# Refining a nanobody against a DUF4920 domain

A tryptophan, with its broad aromatic ring, is the most distinctive residue of the site examined here. It belongs to a DUF4920 domain-containing protein from Bacteroidota, and the binder was a 114-residue nanobody. Every structure and outcome below reflects how a computer model saw the interface, not a laboratory measurement.

Target sequence: MKLYKVFCITLGISWLFLASACQQPINENKENTGKAMQTEHAALPPTGNFGAVIQADGSTDINSLSSAFVSENPVAVKVYGAVADVCQHSGCWLTLKQENGEDIMVNMKDESFSVPKDASGKKAWVEGIATREKLTVDVLKHMAADEGKSQEEIDAITLDSWKYTIEAVGVIIQ

Starting nanobody: QVQLVESGGGLVQVGGSLRLSCVVSGSISRFIEMGWYRQAPGKRREMVADISKKGSTFYAGSVKGRFTISRDNAKKTSYLQMNNVKPEDTGVYYCRLVSLFMYWGQGTQVTVSS

Backbone model:
């Protein structure tokens, strides 16, 4: 039994090295203090639900956002689209790409949650409150003049336009 | 209406320096951050530098150590100090304000010549 005990201890040690390979995640989980720092450093998964839990069903394409403003501004919305940009400081805002307009600003309500900083190019679902601001013909003409547009281009501006923002309570990134 | 006006663009020699300014006019209900973006012909607009309301800064890797973003809150102005400029820094530079809405300036041309 001495040789067996020594052999078991040696095999146990080698086996513990194999189990230590399995425990290497646990040794990384010696994480005690480092776990806290590592968790803070790696704060968010690349996909999932952020903020309030929302469902993707019943959402509308971001390109149809104007249709939500039938009788109210601001208005509750649930929309989806492609993420163009994300805040690199804290992930407290993102933009959704439009086909025929400026990207739409999405703020995380009160900076109460963040989205992954690497979300650009991914699909997002956003639930929250949308607001629009009218850009009148006079404002648009003034902006065009400041941009150095020709008088012909300025005179062609005959319709009001809209600028949109969303204050999100929940976001899904896929 | 909130408006952003860039200035200070122009021709600069390789290795030279240039300072861009962006003045914000109008009432800002919510200040989150200001930034500078650039667009070369045929390319997408890309981030160059950002500064938060607390003064925290973030830079694109291509300009880190050469460019410095700053603010003067009293003048409602953001600055981009461009040092040791390179040909790839050529483009139209846009100021951006993140507020309740996102606002863009009209852009100012920077051309780096050899």
């Amino acid at each position: 039994m001495k040789l067996y005990k020594v052999f078991c201890i040696t095999l146990g040690i080698s086996w513990l090295f194999l189990a230590s390979a399995c425990q290497q995640p646990i040794n990384e989980n010696k994480e005690n203090t480092g776990k806290a720092m590592q968790t803070e450093h790696a704060a968010l998964p690349p996909t999932g639900n952020f903020g309030a839990v929302i469902q993707a069903d019943g959402s509308t394409d971001i390109n149809s956002l104007s249709s939500a403003f039938v009788s109210e501004n601001p208005v509750a919305v649930k929309v989806y689209g492609a993420v163009a940009d994300v805040c690199q400081h804290s992930g407290c805002w993102l933009t959704l790409k439009q086909e025929n307009g400026e990207d739409i600003m999405v703020n995380m309500k009160d900076e109460s949650f963040s989205v992954p900083k690497d979300a650009s190019g991914k699909k997002a679902w956003v639930e929250g409150i949308a607001t629009r601001e009218k850009l009148t013909v006079d404002v648009l003409k003034h902006m065009a003049a400041d941009e150095g547009k020709s008088q012909e281009e300025i005179d062609a501006i005959t319709l009001d336009s809209w600028k949109y923002t969303i204050e999100a309570v929940g976001v899904i990134i896929q | 209406q909130v408006q952003l006006v860039e200035s200070g663009g122009g021709l600069v020699q390789v290795g030279g320096s240039l300072r861009l300014s962006c003045v914000v006019s109008g009432s800002i209900s919510r200040f989150i951050e200001m930034g500078w973006y650039r667009q070369a012909p045929g390319k997408r607009r890309e981030m160059v530098a950002d500064i938060s309301k607390k003064g925290s800064t973030f830079y694109a890797g291509s300009v880190k150590g050469r460019f410095t973003i700053s603010r003067d809150n009293a003048k409602k102005t953001s600055y981009l100090q461009m040092n040791n400029v390179k040909p790839e820094d050529t483009g139209v530079y846009y100021c951006r304000l993140v507020s309740l809405f996102m606002y863009w300036g009209q852009g100012t041309q920077v051309t780096v010549s050899s």

Numbering runs sequentially along each chain rather than following an antibody scheme. Each round altered the incumbent, meaning the best design so far, and every substitution was in the binder.

## The binder's CDR loops

Round 1 made Arg96Ile + Phe101Gln in CDR3. The starting design had no reliable placement on the target, so neither original residue had known partners. The pair appeared detrimental to predicted binding. The variant could not be placed either, leaving no contacts to explain the decline.

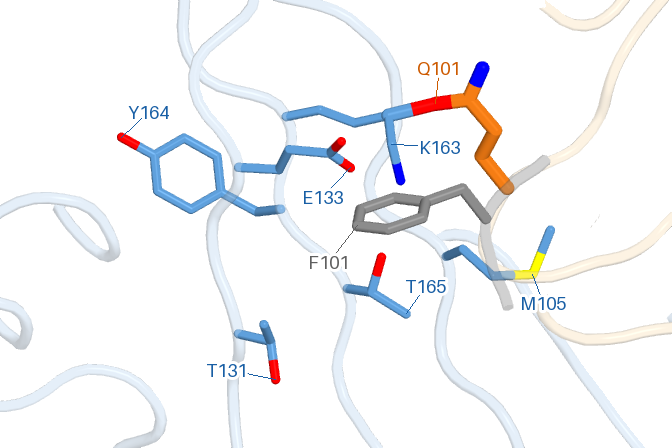
Phe101Gln is shown near target residues Glu133, Lys163, Tyr164 and Thr165, with the old side chain gray, the new one orange and the target's residues blue. The close-ups each come from a single predicted structure, whose polar contacts are dashed; a bond that most other predictions lack is treated as absent in the text.

Round 2 combined Asp50Thr + Phe101Glu, in CDR2 and CDR3, again with no known partners. Predicted recognition of the target was poorer than in the incumbent. The docking remained uncertain, so the cause was unclear.

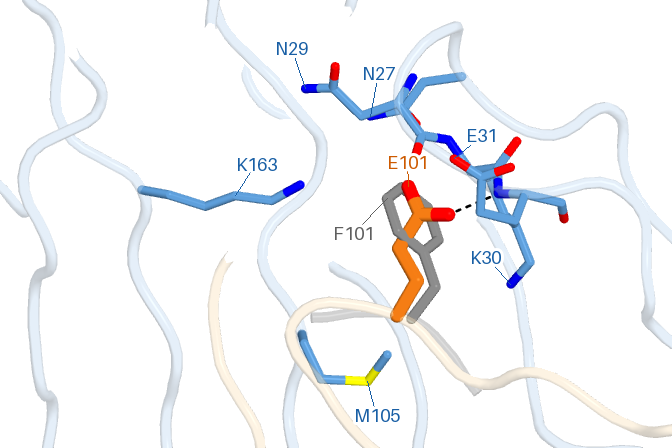
Phe101Glu is shown with the old binder laid onto the new pose, near target residues including Met105 and Lys163.

Round 3 tried Ile32Asn in CDR1, whose isoleucine likewise had no assignable contacts. This variant was predicted to bind better and became the incumbent. The nanobody now had a definable pose, yet its Asn32 made no lasting contact with the target. Replacing a greasy, branched side chain with a polar one may have suited the loop's shape, but the contacts did not explain the gain.

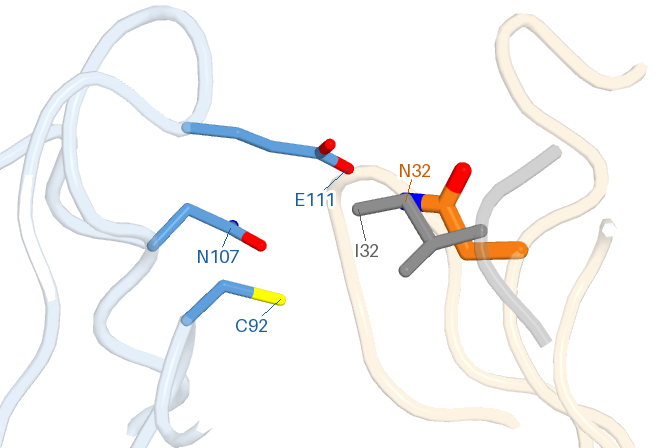
Ile32Asn is shown near target residues Cys92, Asn107 and Glu111.

## The target's strands and the histidine loop

Round 4 tested Phe101Gln alone. In the incumbent, the binder's Phe101 lay against the target's strand residues Glu133, Lys163, Tyr164 and Thr165. With this substitution, the nanobody was expected to bind far less strongly, and it lost its defined pose. A flat ring can cover the carbon-rich stems of glutamate and lysine, which a flexible, polar glutamine probably did poorly.

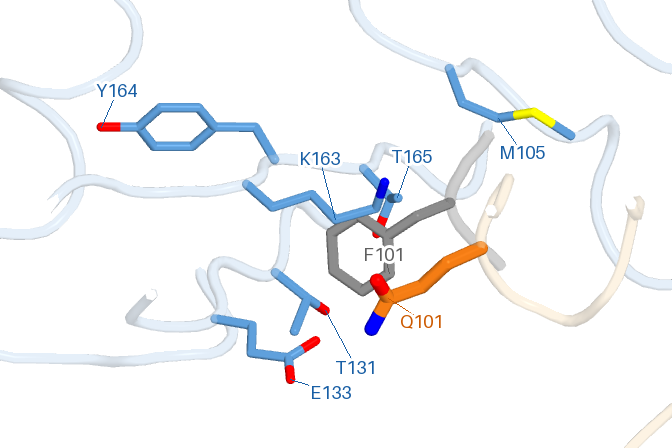
Phe101Gln is shown beside target residues Glu133, Lys163, Tyr164 and Thr165.

Round 5 made Ser99Thr + Phe101Gln + Tyr103Arg in CDR3. Besides the packing of Phe101, the binder's Ser99 grazed the target's Met105 and Asn107, and its Tyr103 rested on the target's Lys163. The combination appeared severely detrimental to modelled binding, with no dependable pose. Phe101Gln had done as much alone, so little could be learned about the other two.

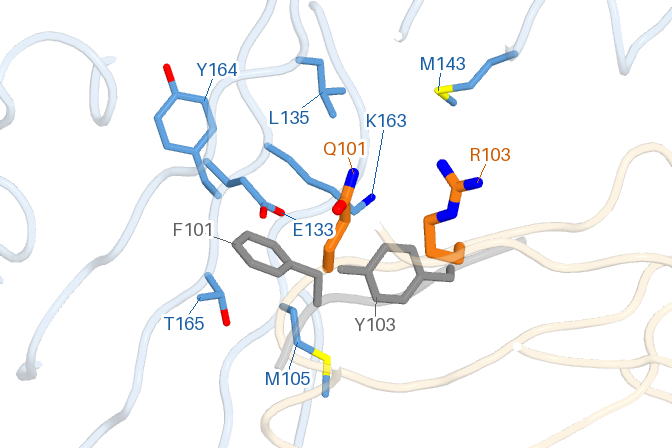
Phe101Gln and Tyr103Arg are shown with the variant laid onto the earlier pose, near target residues including Glu133, Lys163 and Tyr164.

Round 6 introduced Leu100Gly. The binder's Leu100 hydrogen-bonded through its backbone to the target's Asn107 and Thr165, and packed against Thr165 and Glu167. Computed recognition was far poorer than in the incumbent, and the placement became uncertain. Glycine keeps the backbone groups, so lost packing and a looser loop were the likely causes.

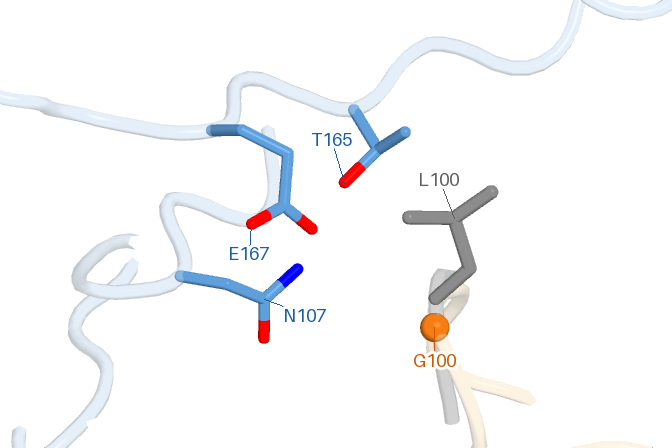
Leu100Gly is shown with target residues Asn107, Thr165 and Glu167.

Round 7 paired Ser29Pro + Arg30Gly in CDR1. The binder's Ser29 had no consistent partner, while its Arg30 formed a salt bridge with the target's Glu167. The variant was predicted to bind much worse and had no settled pose. Losing the charge pair was one plausible cause, though proline and glycine could also have reshaped the loop.

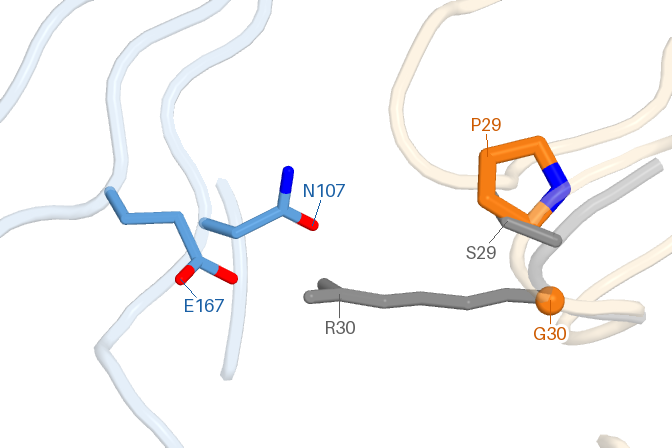
Arg30Gly and Ser29Pro are shown with the variant laid onto the earlier pose, near target residues Asn107 and Glu167.

Round 8 made Ile51Thr + Phe101Val. The binder's Ile51, in CDR2, only brushed the target's loop residue His89, while Phe101 covered the patch around the target's Tyr164. So altered, the nanobody was expected to bind far less strongly, and it could not be docked reliably. Valine is hydrophobic but perhaps too short to replace a ring, although Ile51Thr may have contributed.

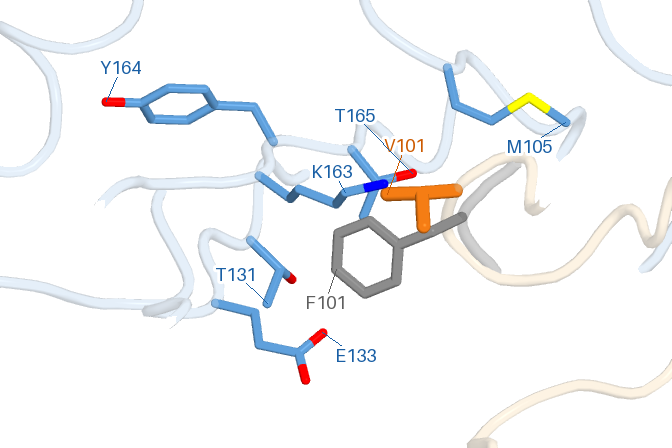
Phe101Val is shown beside target residues Glu133, Lys163, Tyr164 and Thr165.

Round 9 tried Ser52Thr + Ser56Tyr in CDR2. The binder's Ser52 sat against the target's His89, which Ser56 touched lightly. The pair appeared strongly detrimental to predicted binding, leaving no clear pose. Both substitutions added bulk, so crowding near the histidine was possible.

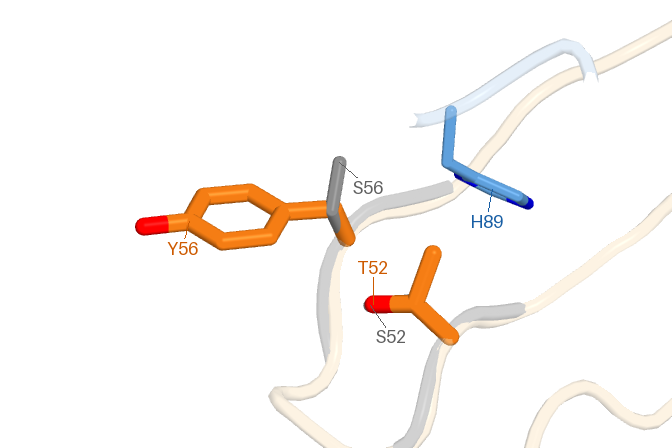
Ser56Tyr and Ser52Thr are shown with the variant laid onto the earlier pose, near the target's His89.

Round 10 combined Ser52Asp + Leu100Phe + Phe101Tyr. The original residues met the target at His89, at Asn107, Thr165 and Glu167, and around Tyr164, respectively. Predicted recognition was greatly improved, and this variant became the incumbent.

The pose shifted. The binder's Asp52 still lay against the target's His89, and Tyr101 kept the partners of the old ring. Phe100 preserved the backbone hydrogen bonds and extended its packing to the target's Thr131, while the binder's Arg96 came to rest on the site's tryptophan, Trp93. Fuller coverage of the strands may have helped, but no single substitution could be credited.

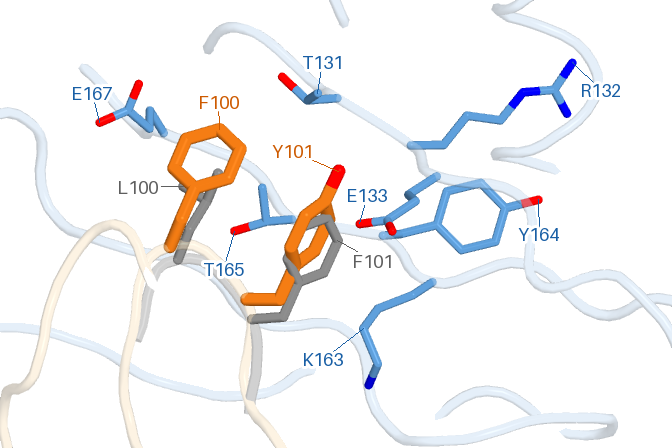
Phe101Tyr and Leu100Phe are shown with target residues including Thr131, Glu133, Tyr164, Thr165 and Glu167.

## CDR3 along the threonines and Lys163

Round 11 made Phe100Tyr + Tyr103His. The binder's Phe100 covered the target's Thr131, Thr165 and Glu167, and its Tyr103 leaned on the target's Lys163. The variant was predicted to bind much worse. Tyr100 kept the backbone bonds and hydrogen-bonded to Thr131, but packed only against Thr165. His103 hydrogen-bonded to Lys163, while the binder's Met102 lost its backbone bond to that lysine. The new polar contacts apparently did not repay what was lost.

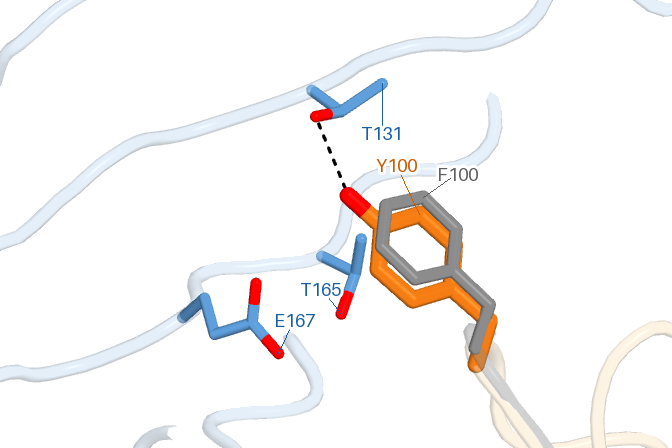
Phe100Tyr is shown with target residues Thr131, Thr165 and Glu167.

Round 12 tested Tyr103Asn alone, again replacing the ring that lay on the target's Lys163. This nanobody was expected to bind less strongly. Like histidine, asparagine hydrogen-bonded to the lysine, and the backbone bond from the binder's Met102 again disappeared. The tyrosine probably helped hold Lys163 in position for that bond.

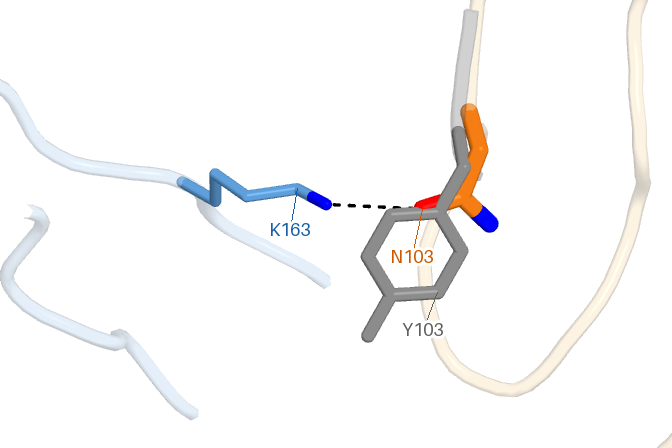
Tyr103Asn is shown beside the target's Lys163.

Round 13 paired Asp50Thr + Met102Thr. The binder's Asp50 touched and hydrogen-bonded to the target's His89. Its Met102 nestled against the target's Trp93, Thr95 and Met105, besides bonding to Lys163. The pair appeared highly detrimental to computed binding, and no trustworthy pose remained. Threonine lacks both aspartate's charge and methionine's reach, and either loss could have been responsible.

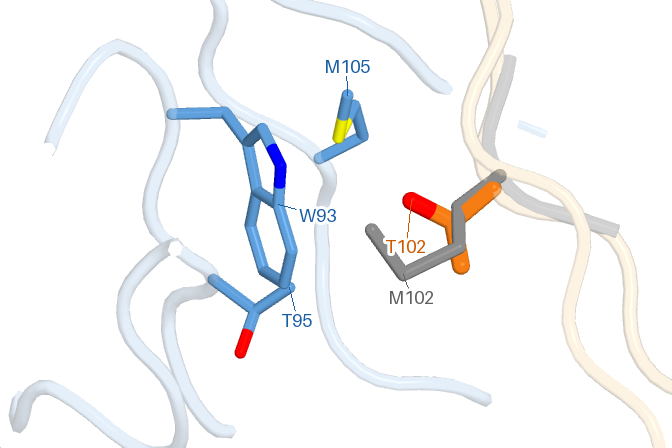
Met102Thr is shown with the variant laid onto the earlier pose, near target residues Trp93, Thr95 and Met105.

Round 14 made Asp52Asn + Phe100Leu, changing the binder residues that lay on the target's His89 and across Thr131, Thr165 and Glu167. Modelled recognition was poorer than in the incumbent. Asn52 still met His89, and Leu100 kept the backbone bonds but packed only on Thr165. The binder's Met102 left the target's Thr95, though its Tyr37 gained a hydrogen bond to the target's Asp85. The thinner packing suggested that phenylalanine fitted better, but the lost charge at position 52 could also have mattered.

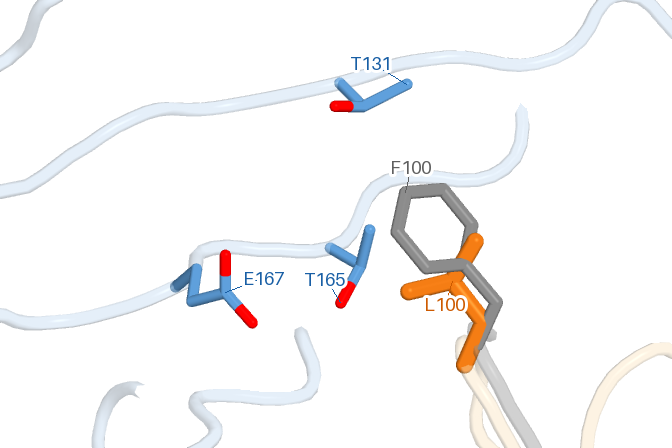
Phe100Leu is shown with target residues Thr131, Thr165 and Glu167.

## Around Trp93, Asn107 and Glu111

Round 15 tried Glu33Ser in CDR1. The binder's Glu33 lay against the target's His89 and Trp93 and hydrogen-bonded to the tryptophan. The variant was predicted to bind much worse. Ser33 made no persistent contact, presumably being too short to reach either ring.

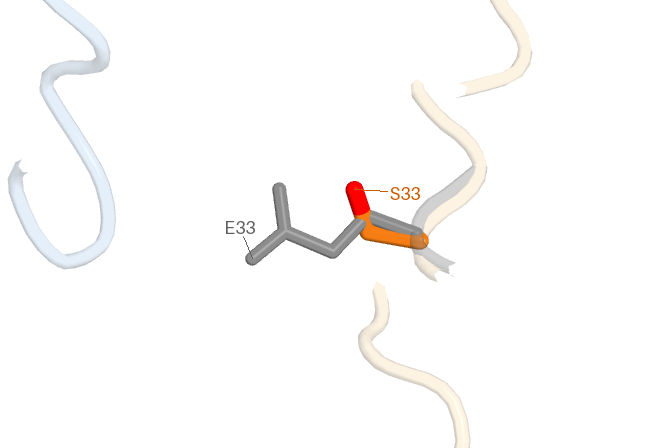
Glu33Ser is shown with the old binder laid onto the new pose, with no target residue close enough to be drawn.

Round 16 combined Asn32Lys + Glu33Ser. The binder's Asn32 had no regular partner, while Glu33 engaged the target's His89 and Trp93. With both substitutions, the nanobody was expected to bind more strongly, and it became the incumbent.

Ser33 again lacked a stable contact, but Lys32 stretched along the target's Met105 and Asn107 and formed a salt bridge with its loop residue Glu111. The binder's Tyr37 gained a hydrogen bond and Arg96 a salt bridge to the target's Asp85, and the binder's Val98 settled against the target's Met105. This variant differed from that of round 15 only at position 32, so the lysine accounted for the reversal, probably by supplying both a long stem and a complementary charge. Whether it would have done better alongside Glu33 was not tested.

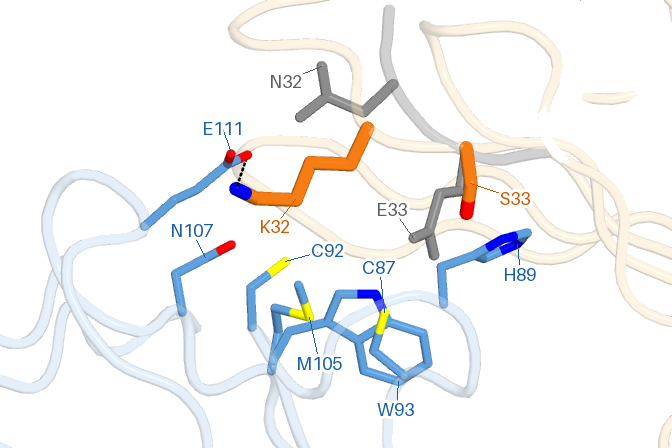
Asn32Lys and Glu33Ser are shown with target residues including His89, Trp93, Met105, Asn107 and Glu111.

Round 17 introduced Phe100Gly. The binder's Phe100 bonded through its backbone to the target's Asn107 and Thr165 and covered Thr131, Thr165 and Glu167. The substitution appeared severely detrimental to predicted binding. The pose shifted, and Gly100 kept only the bond to Asn107. The binder's Val98 and Tyr101 lost their packing on the target's Met105 and Glu133, respectively, and its Gln3 lost a hydrogen bond to the target's Glu147. As in round 6, a large side chain here seemed to steady the wider interface.

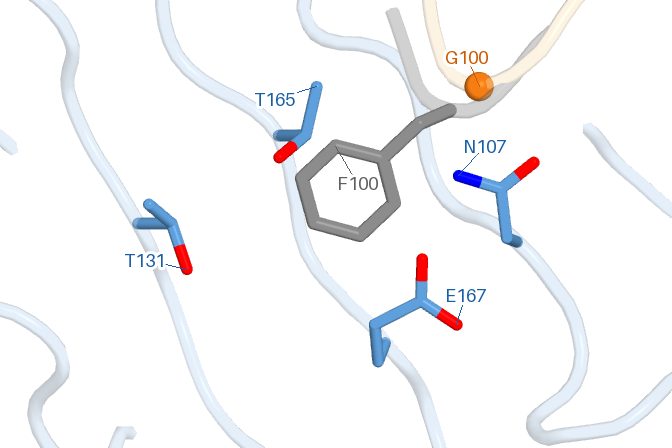
Phe100Gly is shown with target residues Asn107, Thr131, Thr165 and Glu167.

Round 18 made Asp50Ser + Lys53Tyr + Phe58Asn in CDR2. The original residues supplied, in order, a hydrogen bond to the target's His89, a salt bridge to Glu111 and packing on Gln88. Predicted recognition was far poorer than in the incumbent, and the pose became unreliable. Each substitution removed a group suited to its partner, so their effects could not be separated.

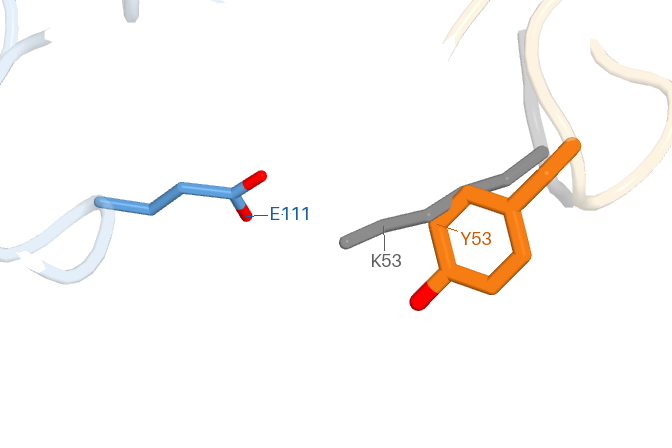
Lys53Tyr is shown with the variant laid onto the earlier pose, near the target's Glu111.

## The interface as a whole

The best design was that of round 16, carrying Ile32Lys + Glu33Ser + Ser52Asp + Leu100Phe + Phe101Tyr relative to the start. It was predicted to bind far better than the starting nanobody, with a confidently modelled interface.

Final sequence: QVQLVESGGGLVQVGGSLRLSCVVSGSISRFKSMGWYRQAPGKRREMVADIDKKGSTFYAGSVKGRFTISRDNAKKTSYLQMNNVKPEDTGVYYCRLVSFYMYWGQGTQVTVSS

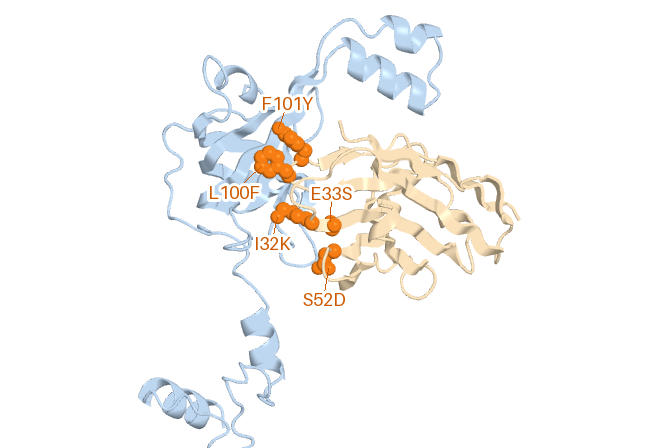
The whole final complex is shown with the target pale blue, the binder pale orange and the side chains that differ from the start as orange spheres.

Above all, the predictions favored large CDR3 side chains laid across the target's strands. Binder position 100 did best with phenylalanine over Thr131, Thr165 and Glu167, its backbone bonded to Asn107 and Thr165. Position 101 called for an aromatic ring near Tyr164, and in the final model its tyrosine also hydrogen-bonded to the backbone of the target's Glu133. The binder's Tyr103 suited the target's Lys163, while Val98 and Met102 provided hydrophobic cover for the target's Trp93 and Met105.

Around that core, the favored design met the target's acids with positive charges: Lys32 and Lys53 at Glu111, Arg30 at Glu167 and Arg96 at Asp85. Only Lys32 had its benefit isolated. The binder's Asp50 and Asp52 faced the target's His89, Met47 and Phe58 lay against its Gln88, and framework glutamines reached its helical residues Val139, Met143 and Glu147.

The predictions disfavored glycine at binder position 100, non-aromatic residues at 101, trading the packing of Tyr103 for a polar contact, and shortening Glu33 without a lysine at 32.